Designing a minibinder against EutP

The binder covers a patch of the ethanolamine utilization protein EutP from Eubacteriales, made of helical surface and a neighbouring proline-rich loop. It is a 93-residue miniprotein that faces this patch mainly with its beta strands. All structures and binding outcomes here come from computation, not measurement.

Target sequence: MRYHQDMKRRIMLIGNSRVGKSSLANCINSENLEVMKSQAISYGKNTIDTPGEYLESPMMHKYIISASQDADAVLFVQSFDQPIFSFPPNFAQVFNCPKIGVITKADLKEKRHELRLLSDNFKQMGVAEPYFITSSHTKSGIEELKKYLSSL

Starting binder: MEFPELKTAEELKEYFKNNSLEDLIKKYPKFYLGGIIIEKNGKIYLLIYTFKNKKGEWEFYVLLIVDGDFEDKFFKDFDEAVNYAIELLKKVQ

Predicted complex (target, then binder):
């Protein structure tokens, strides 16, 4: 049950461990935007992620979709330095709210991944342009992202 | 390589008739076999997952989503999972 004073647009973040979701959330949280506390779904070496050859649990995908029903927008978050996560082709189409692609850590001097590769990954999973390229350290791209999210 | 967009139970049946599990695993070693997006009086999505369980055995998970409601089932046999998915699609189409 939502309180009558909870008028903030709710934002869900999805992405690998260590792509900077917490830092991004701190940058986004504002008078009009609230990052959902139950959102931080991580893949990789965390307790949610299946180790090694046991890739992502189907129950994690069901959980992500179910949790998104409370979101006003979903941000799929990648970074220039972390392993690229994968979802079924066109996976994003199962979400009923706006889906936005964000690539963090734009300030890194040496990037592990080219922008083209990260953009192709968003496209494959069904996340359409525009993609927001941000740095929580320098704040680059953050205001543009917040303005976009507020205008939805 | 893009996974083909399948929209009907017949397209799904034909696709898995012509593409064996073994061939798909070689081509997509970290994969979810695919999804079907069908709009009929709302949004209908069918997802077929393949994954290795804790014993290292292949398992299959069929997930149907109809306007946010879920119907799902796990299988140890690929053909049973595909047949279940086909029957689910027939019921909602």

Each round mutates the parent sequence, meaning the best design so far, and is compared with it. Mutations always refer to the binder, and the residues they contact belong to EutP.

Round 1 makes Y32D, G56F and F70H. Binder Tyr32 grazes Ser86, Gly56 has no steady contact, and Phe70 rests against Lys62, Ile65 and Ser66. In this variant, the predicted bond with the target is weaker, and the parent stays. No reliable docked structure emerges, though polar histidine may be a poor match for the target's Ile65.

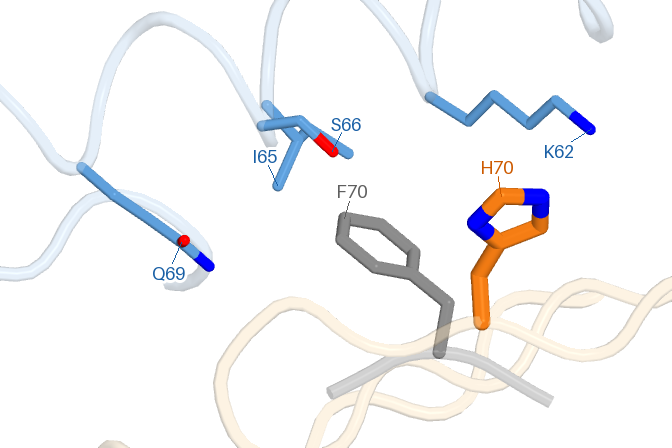
F70H beside target Lys62, Ile65, Ser66 and Gln69, with the old side chain gray, the new one orange and the target blue. Only one of the repeated predictions is pictured each time, with dashes for its possible hydrogen bonds; the text follows the consensus of the predictions, so the two can differ.

Round 2 makes K30R, I65E and G68Y. Binder Lys30 has no steady partner, Ile65 meets the target's own Ile65, and Gly68 brushes Gln69. The sequence containing these mutations is predicted to bind about as tightly as the parent, which is kept. Arg30 grazes Ser86, Glu65 still meets Ile65, and Tyr68 lies against Ile65 and Gln69. The binder shifts, gaining contacts around the target loop but losing its Tyr49 hydrogen bond to His61, so gains and losses may cancel.

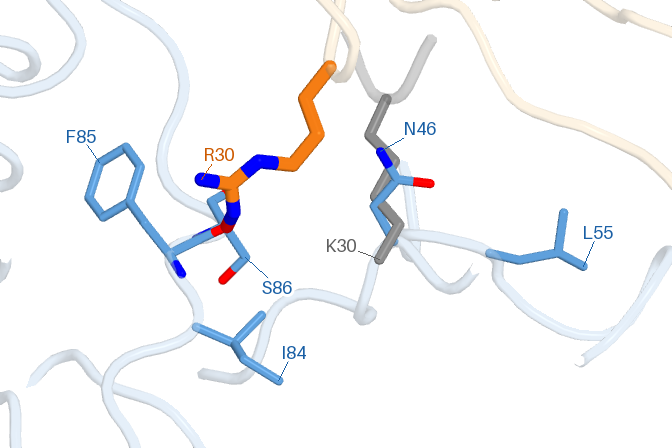
K30R near target Ile84, Phe85 and Ser86.

Round 3 makes F31K, L47F and F74L. Binder Phe31 has no steady contact, Leu47 touches Phe91, and Phe74 touches Met59. With these in place, predicted binding rises, and the variant becomes the parent. In a shifted pose, Phe47 spans Pro88, Phe91 and Val94, while Lys31 just reaches Gln124 and Leu74 only skims Met59. The larger ring at 47 probably fills this hydrophobic patch better, although its effect is not isolated.

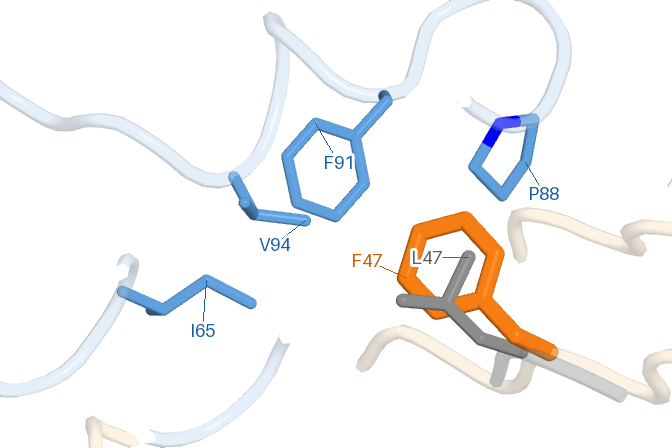
L47F among target Ile65, Pro88, Phe91 and Val94.

Round 4 makes M1H, K43T and L63D. Binder Met1 brushes Gln124, Lys43 hydrogen-bonds to Asn96, and Leu63 lies against Lys62. The modelled bond with the target is far weaker, so the parent stands. The variant cannot be placed with confidence. One possible cause is the cost of burying an aspartate where leucine sat.

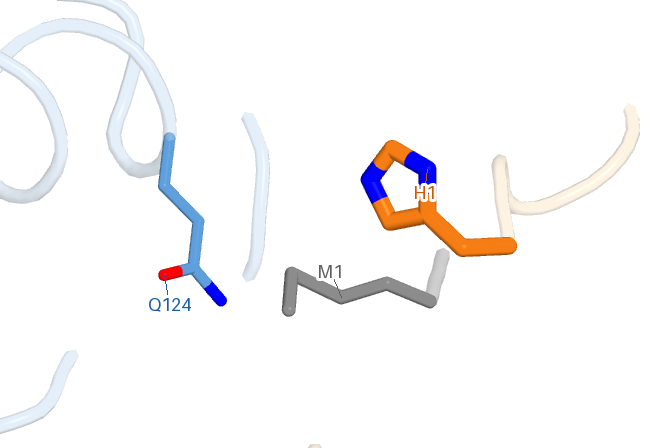
M1H near target Gln124, with the variant laid onto the earlier pose.

Round 5 makes E2I, F51K and Y61L. Binder Glu2 has no steady partner, Phe51 covers Pro58, and Tyr61 covers Pro58 and Met59. This sequence is predicted to bind much more loosely and is dropped. It has no trustworthy pose, but removing both rings likely strips the cover from a nonpolar part of the target helix.

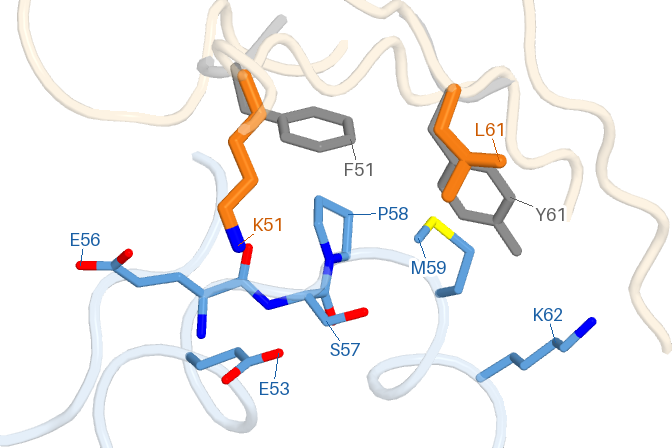
F51K and Y61L around target Pro58 and Met59, with the variant laid onto the earlier pose.

Round 6 makes F3Y, I38E and F70I. In this parent, Phe3 and Ile38 make no steady contact, while Phe70 touches Lys62, Ile65 and Ser66. With the three mutations in place, computed binding rises, and all are carried forward. Tyr3 settles on Pro89, as does binder Tyr32, and the two Ile65 residues meet again. Ile70 keeps Lys62 and Ile65, while Glu38 stays off the interface. Added cover on Pro89 may help, and position 70 seems to need nonpolar surface more than a ring.

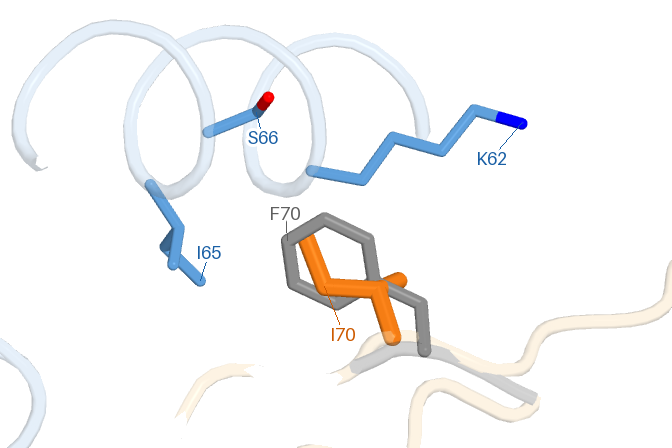
F70I against target Lys62, Ile65 and Ser66.

Round 7 makes Y32L, I48V and T50G. Binder Tyr32 lies across Pro88 and Pro89, and the other two have no steady target contact. The variant's predicted bond is far weaker, and it is set aside. Leu32 reaches only Pro88, though binder Lys30 gains a hydrogen bond to Ser86. So small a change hardly explains the fall; smaller residues at 48 and 50, especially glycine, may destabilize their strand.

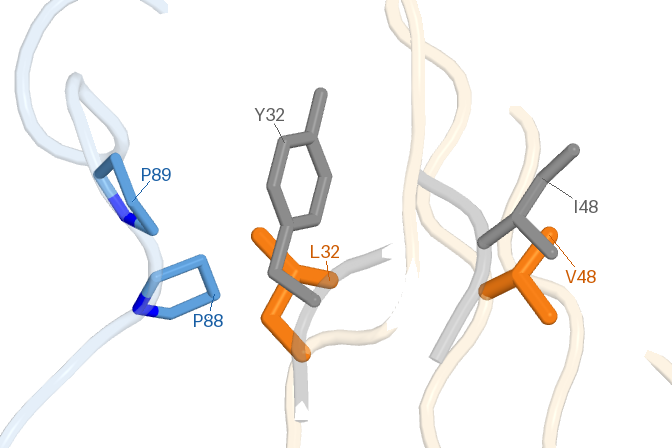
Y32L and I48V, shown with target Pro88 and Pro89.

Round 8 makes I37F, K54L and D72H. Binder Ile37 touches Asn90, Lys54 has no steady partner, and Asp72 forms a salt bridge with Lys62. The sequence containing them is expected to bind more loosely, leaving the parent unchanged. Phe37 still touches Asn90, and Leu54 finds no partner. His72 lies against Lys62 without the salt bridge, and binder Lys43 loses its bond to Asn96. The missing charge pair is a plausible cause.

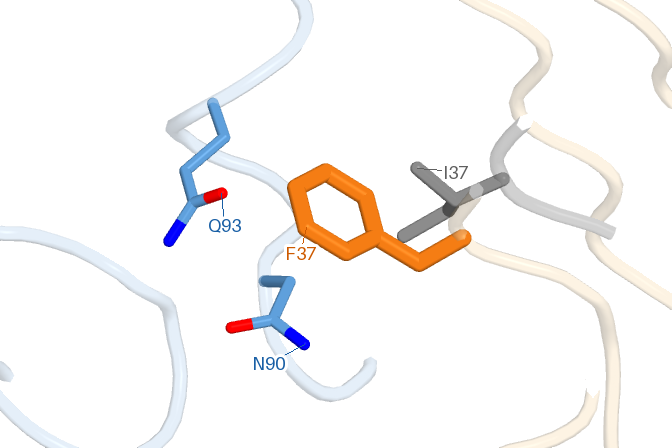
I37F beside target Asn90 and Gln93.

Round 9 makes Y3W, Y49W and Y61F. Binder Tyr3 touches Pro89, and Tyr61 covers Pro58 and Met59. Tyr49 contacts Pro58, His61 and Pro88 and hydrogen-bonds to His61. With these swaps, predicted binding falls sharply, and the parent is retained. The new rings keep the same neighbours, but the pose shifts, the bond to His61 disappears and the Ile65 pair separates. Aromatic character alone seems insufficient, and the tyrosines' hydroxyls or exact size may matter.

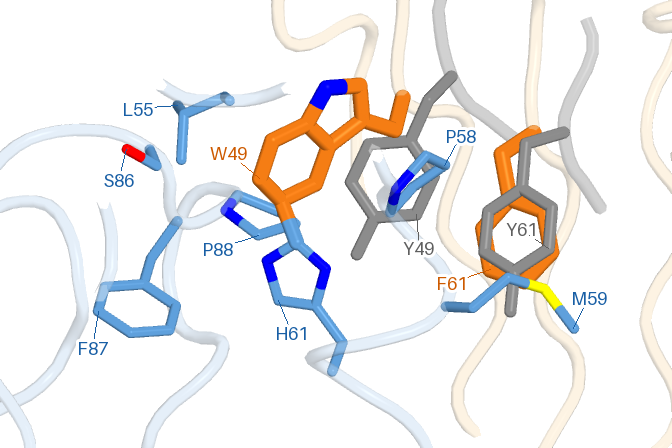
Y49W and Y61F near target Pro58, Met59, His61 and Pro88.

Round 10 makes G34T, G35S and K43G. Neither binder glycine has a steady contact, and Lys43 hydrogen-bonds to Asn96. In this variant, the computed bond is stronger, making it the new parent. Ser35 sits against Pro89 and hydrogen-bonds to its backbone, while Thr34 lightly touches Pro88 and Pro89. The pose shifts, binder Tyr32 leaves both prolines, and Gly43 has no partner, so those contacts appear dispensable. Besides adding a hydrogen bond, replacing two strand glycines may stiffen the sheet.

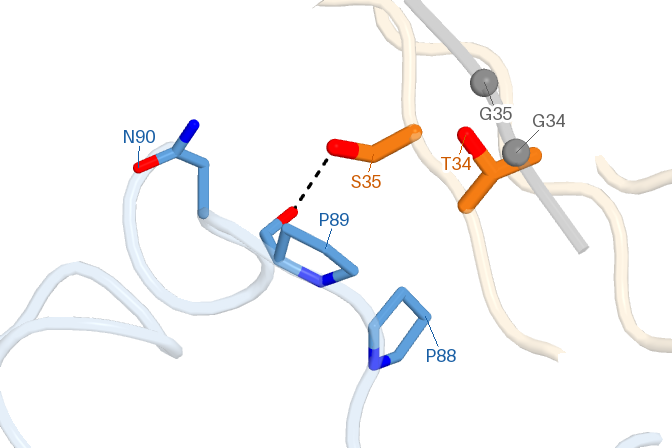
G35S and G34T beside target Pro88, Pro89 and Asn90, with the old binder laid onto the new pose.

Round 11 makes S35F, Y61V and I65M. Binder Ser35 bonds to the Pro89 backbone, Tyr61 covers Pro58 and Met59, and Ile65 meets target Ile65. This sequence is modelled to bind far more loosely and is discarded. Phe35 has no steady contact, Val61 keeps only Pro58, and Met65 still touches Ile65. The binder moves, and its Tyr45 loses a hydrogen bond to the Gln93 backbone. Losing two backbone anchors and some cover on Met59 probably contributes.

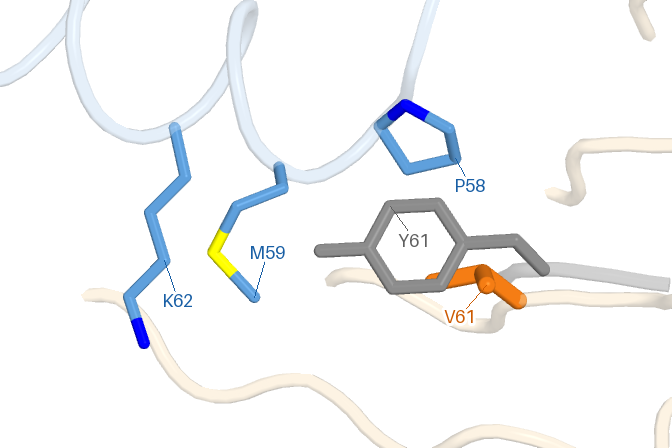
Y61V near target Pro58, Met59 and Lys62.

Round 12 makes I37V, Y45K and F51W. Binder Ile37 skims Asn90 and Gln93, and Phe51 covers Pro58 and Met59. Tyr45 lies on Gln93 and Val94 and bonds to the Gln93 backbone. With these in place, predicted binding falls steeply, so the parent stays. Lys45 keeps both neighbours but not the hydrogen bond, and Val37 and Trp51 lose contact. In the shifted pose, binder Tyr32 returns to the prolines, but Phe47 leaves Pro88 and Phe91. Both hydrophobic patches seem to fit less well.

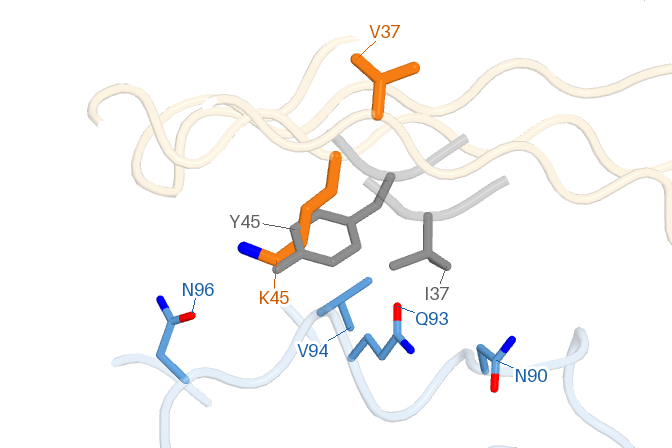
Y45K and I37V near target Asn90, Gln93, Val94 and Asn96.

Round 13 makes I37L, E39L and Y61L. Binder Ile37 skims Asn90 and Gln93, Glu39 grazes Gln93, and Tyr61 covers Pro58 and Met59. The variant's predicted bond is much weaker, and it is not kept. Leu37 touches Asn90, Leu39 has no steady partner, and Leu61 holds Pro58 but not Met59. With little else changing, suspicion falls again on the loss of Tyr61.

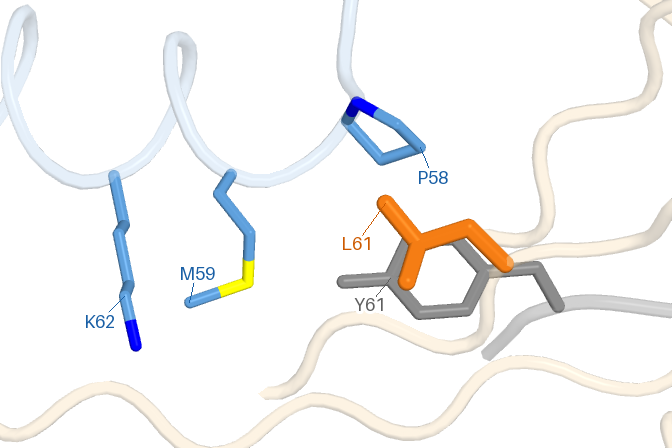
Y61L near target Pro58, Met59 and Lys62.

Round 14 makes I25K, I65V and N83D. Binder Ile25 and Asn83 sit in helices without steady target contact, and Ile65 meets target Ile65. The sequence containing these mutations is predicted to bind more tightly and becomes the parent. Val65 touches both Ile65 and Val94, suggesting that a compact branched residue fits well here. Lys25 and Asp83 make no steady contact but could help indirectly.

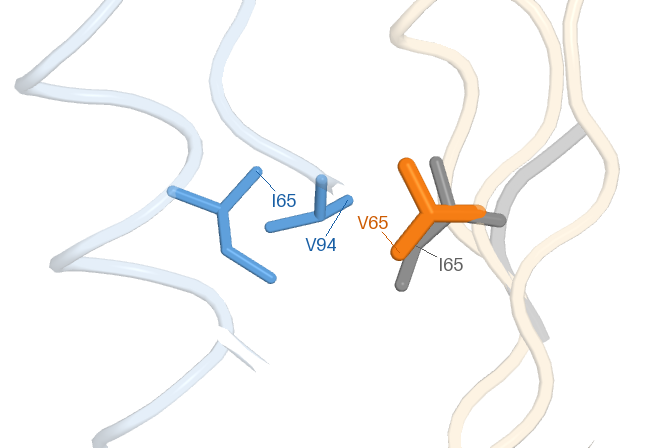
I65V with target Ile65 and Val94.

Round 15 makes F47Y, F51L and Y61L. Binder Phe47 rests on Pro88 and Phe91, while Phe51 and Tyr61 cover Pro58 and Met59. With these in place, computed binding falls a long way, and the parent is kept. Tyr47 trades Phe91 for Val94 and bonds to the Pro89 backbone, while binder Ser35 loses its own bond there. Binder Lys31 and Leu33 lose their holds on Phe85 and Phe87. The new hydroxyl may disturb the fit against the loop, and although both leucines still reach Pro58 and Met59, they probably cover them less well than rings.

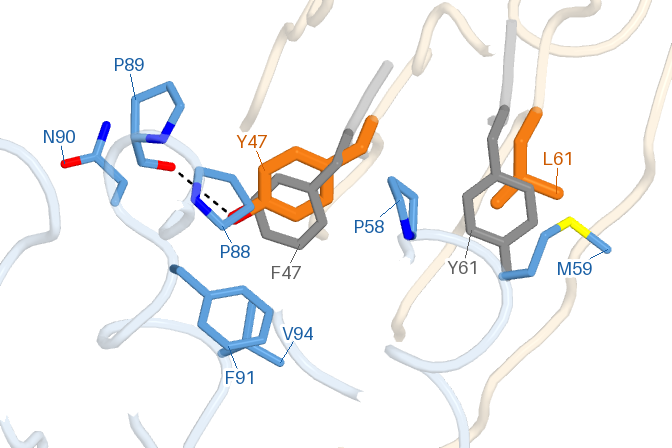
F47Y and Y61L with target Pro58, Met59, Pro88, Pro89, Phe91 and Val94.

The best design is the round 14 variant, which combines the mutations of rounds 3, 6, 10 and 14. It is predicted to bind far better than the start, with a confidently modelled interface.

Final binder: MEYPELKTAEELKEYFKNNSLEDLKKKYPKKYLTSIIEEKNGGIYLFIYTFKNKKGEWEFYVLLVVDGDIEDKLFKDFDEAVDYAIELLKKVQ

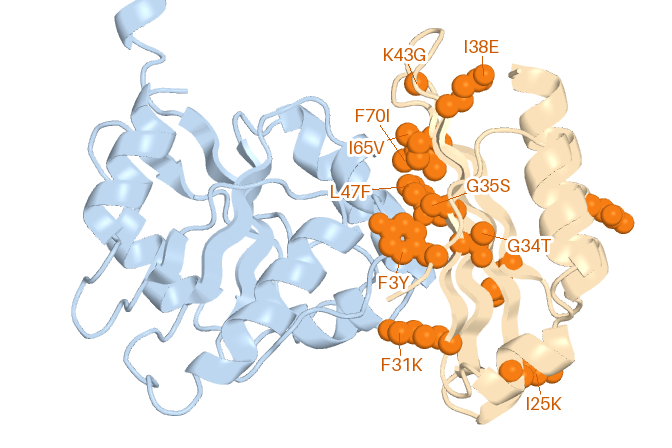
The final complex, with the target pale blue, the binder pale orange and side chains that differ from the start as orange spheres.

The predictions favor a binder that covers two nonpolar patches and anchors them with polar contacts, though no mutation was tested alone. Target Pro58 and Met59 suit binder Phe51 and Tyr61, and every variant replacing either is predicted to be far worse. Target Pro88 and Phe91 suit phenylalanine at 47. Around target Ile65, compact hydrophobic residues do well, with valine at 65 and isoleucine at 70.

The favored anchors are binder Tyr49 to His61, Tyr45 to the Gln93 backbone, a small Ser35 to the Pro89 backbone and Asp72 to Lys62. In the final model, binder Lys31 also pairs with Glu56 and the Phe85 backbone, while Tyr3 and Leu33 help cover the loop. The predictions argue against removing these anchors, putting tryptophan at 49 or 51 or a bulky residue at 35, and introducing aspartate at 63 or glycine at 50.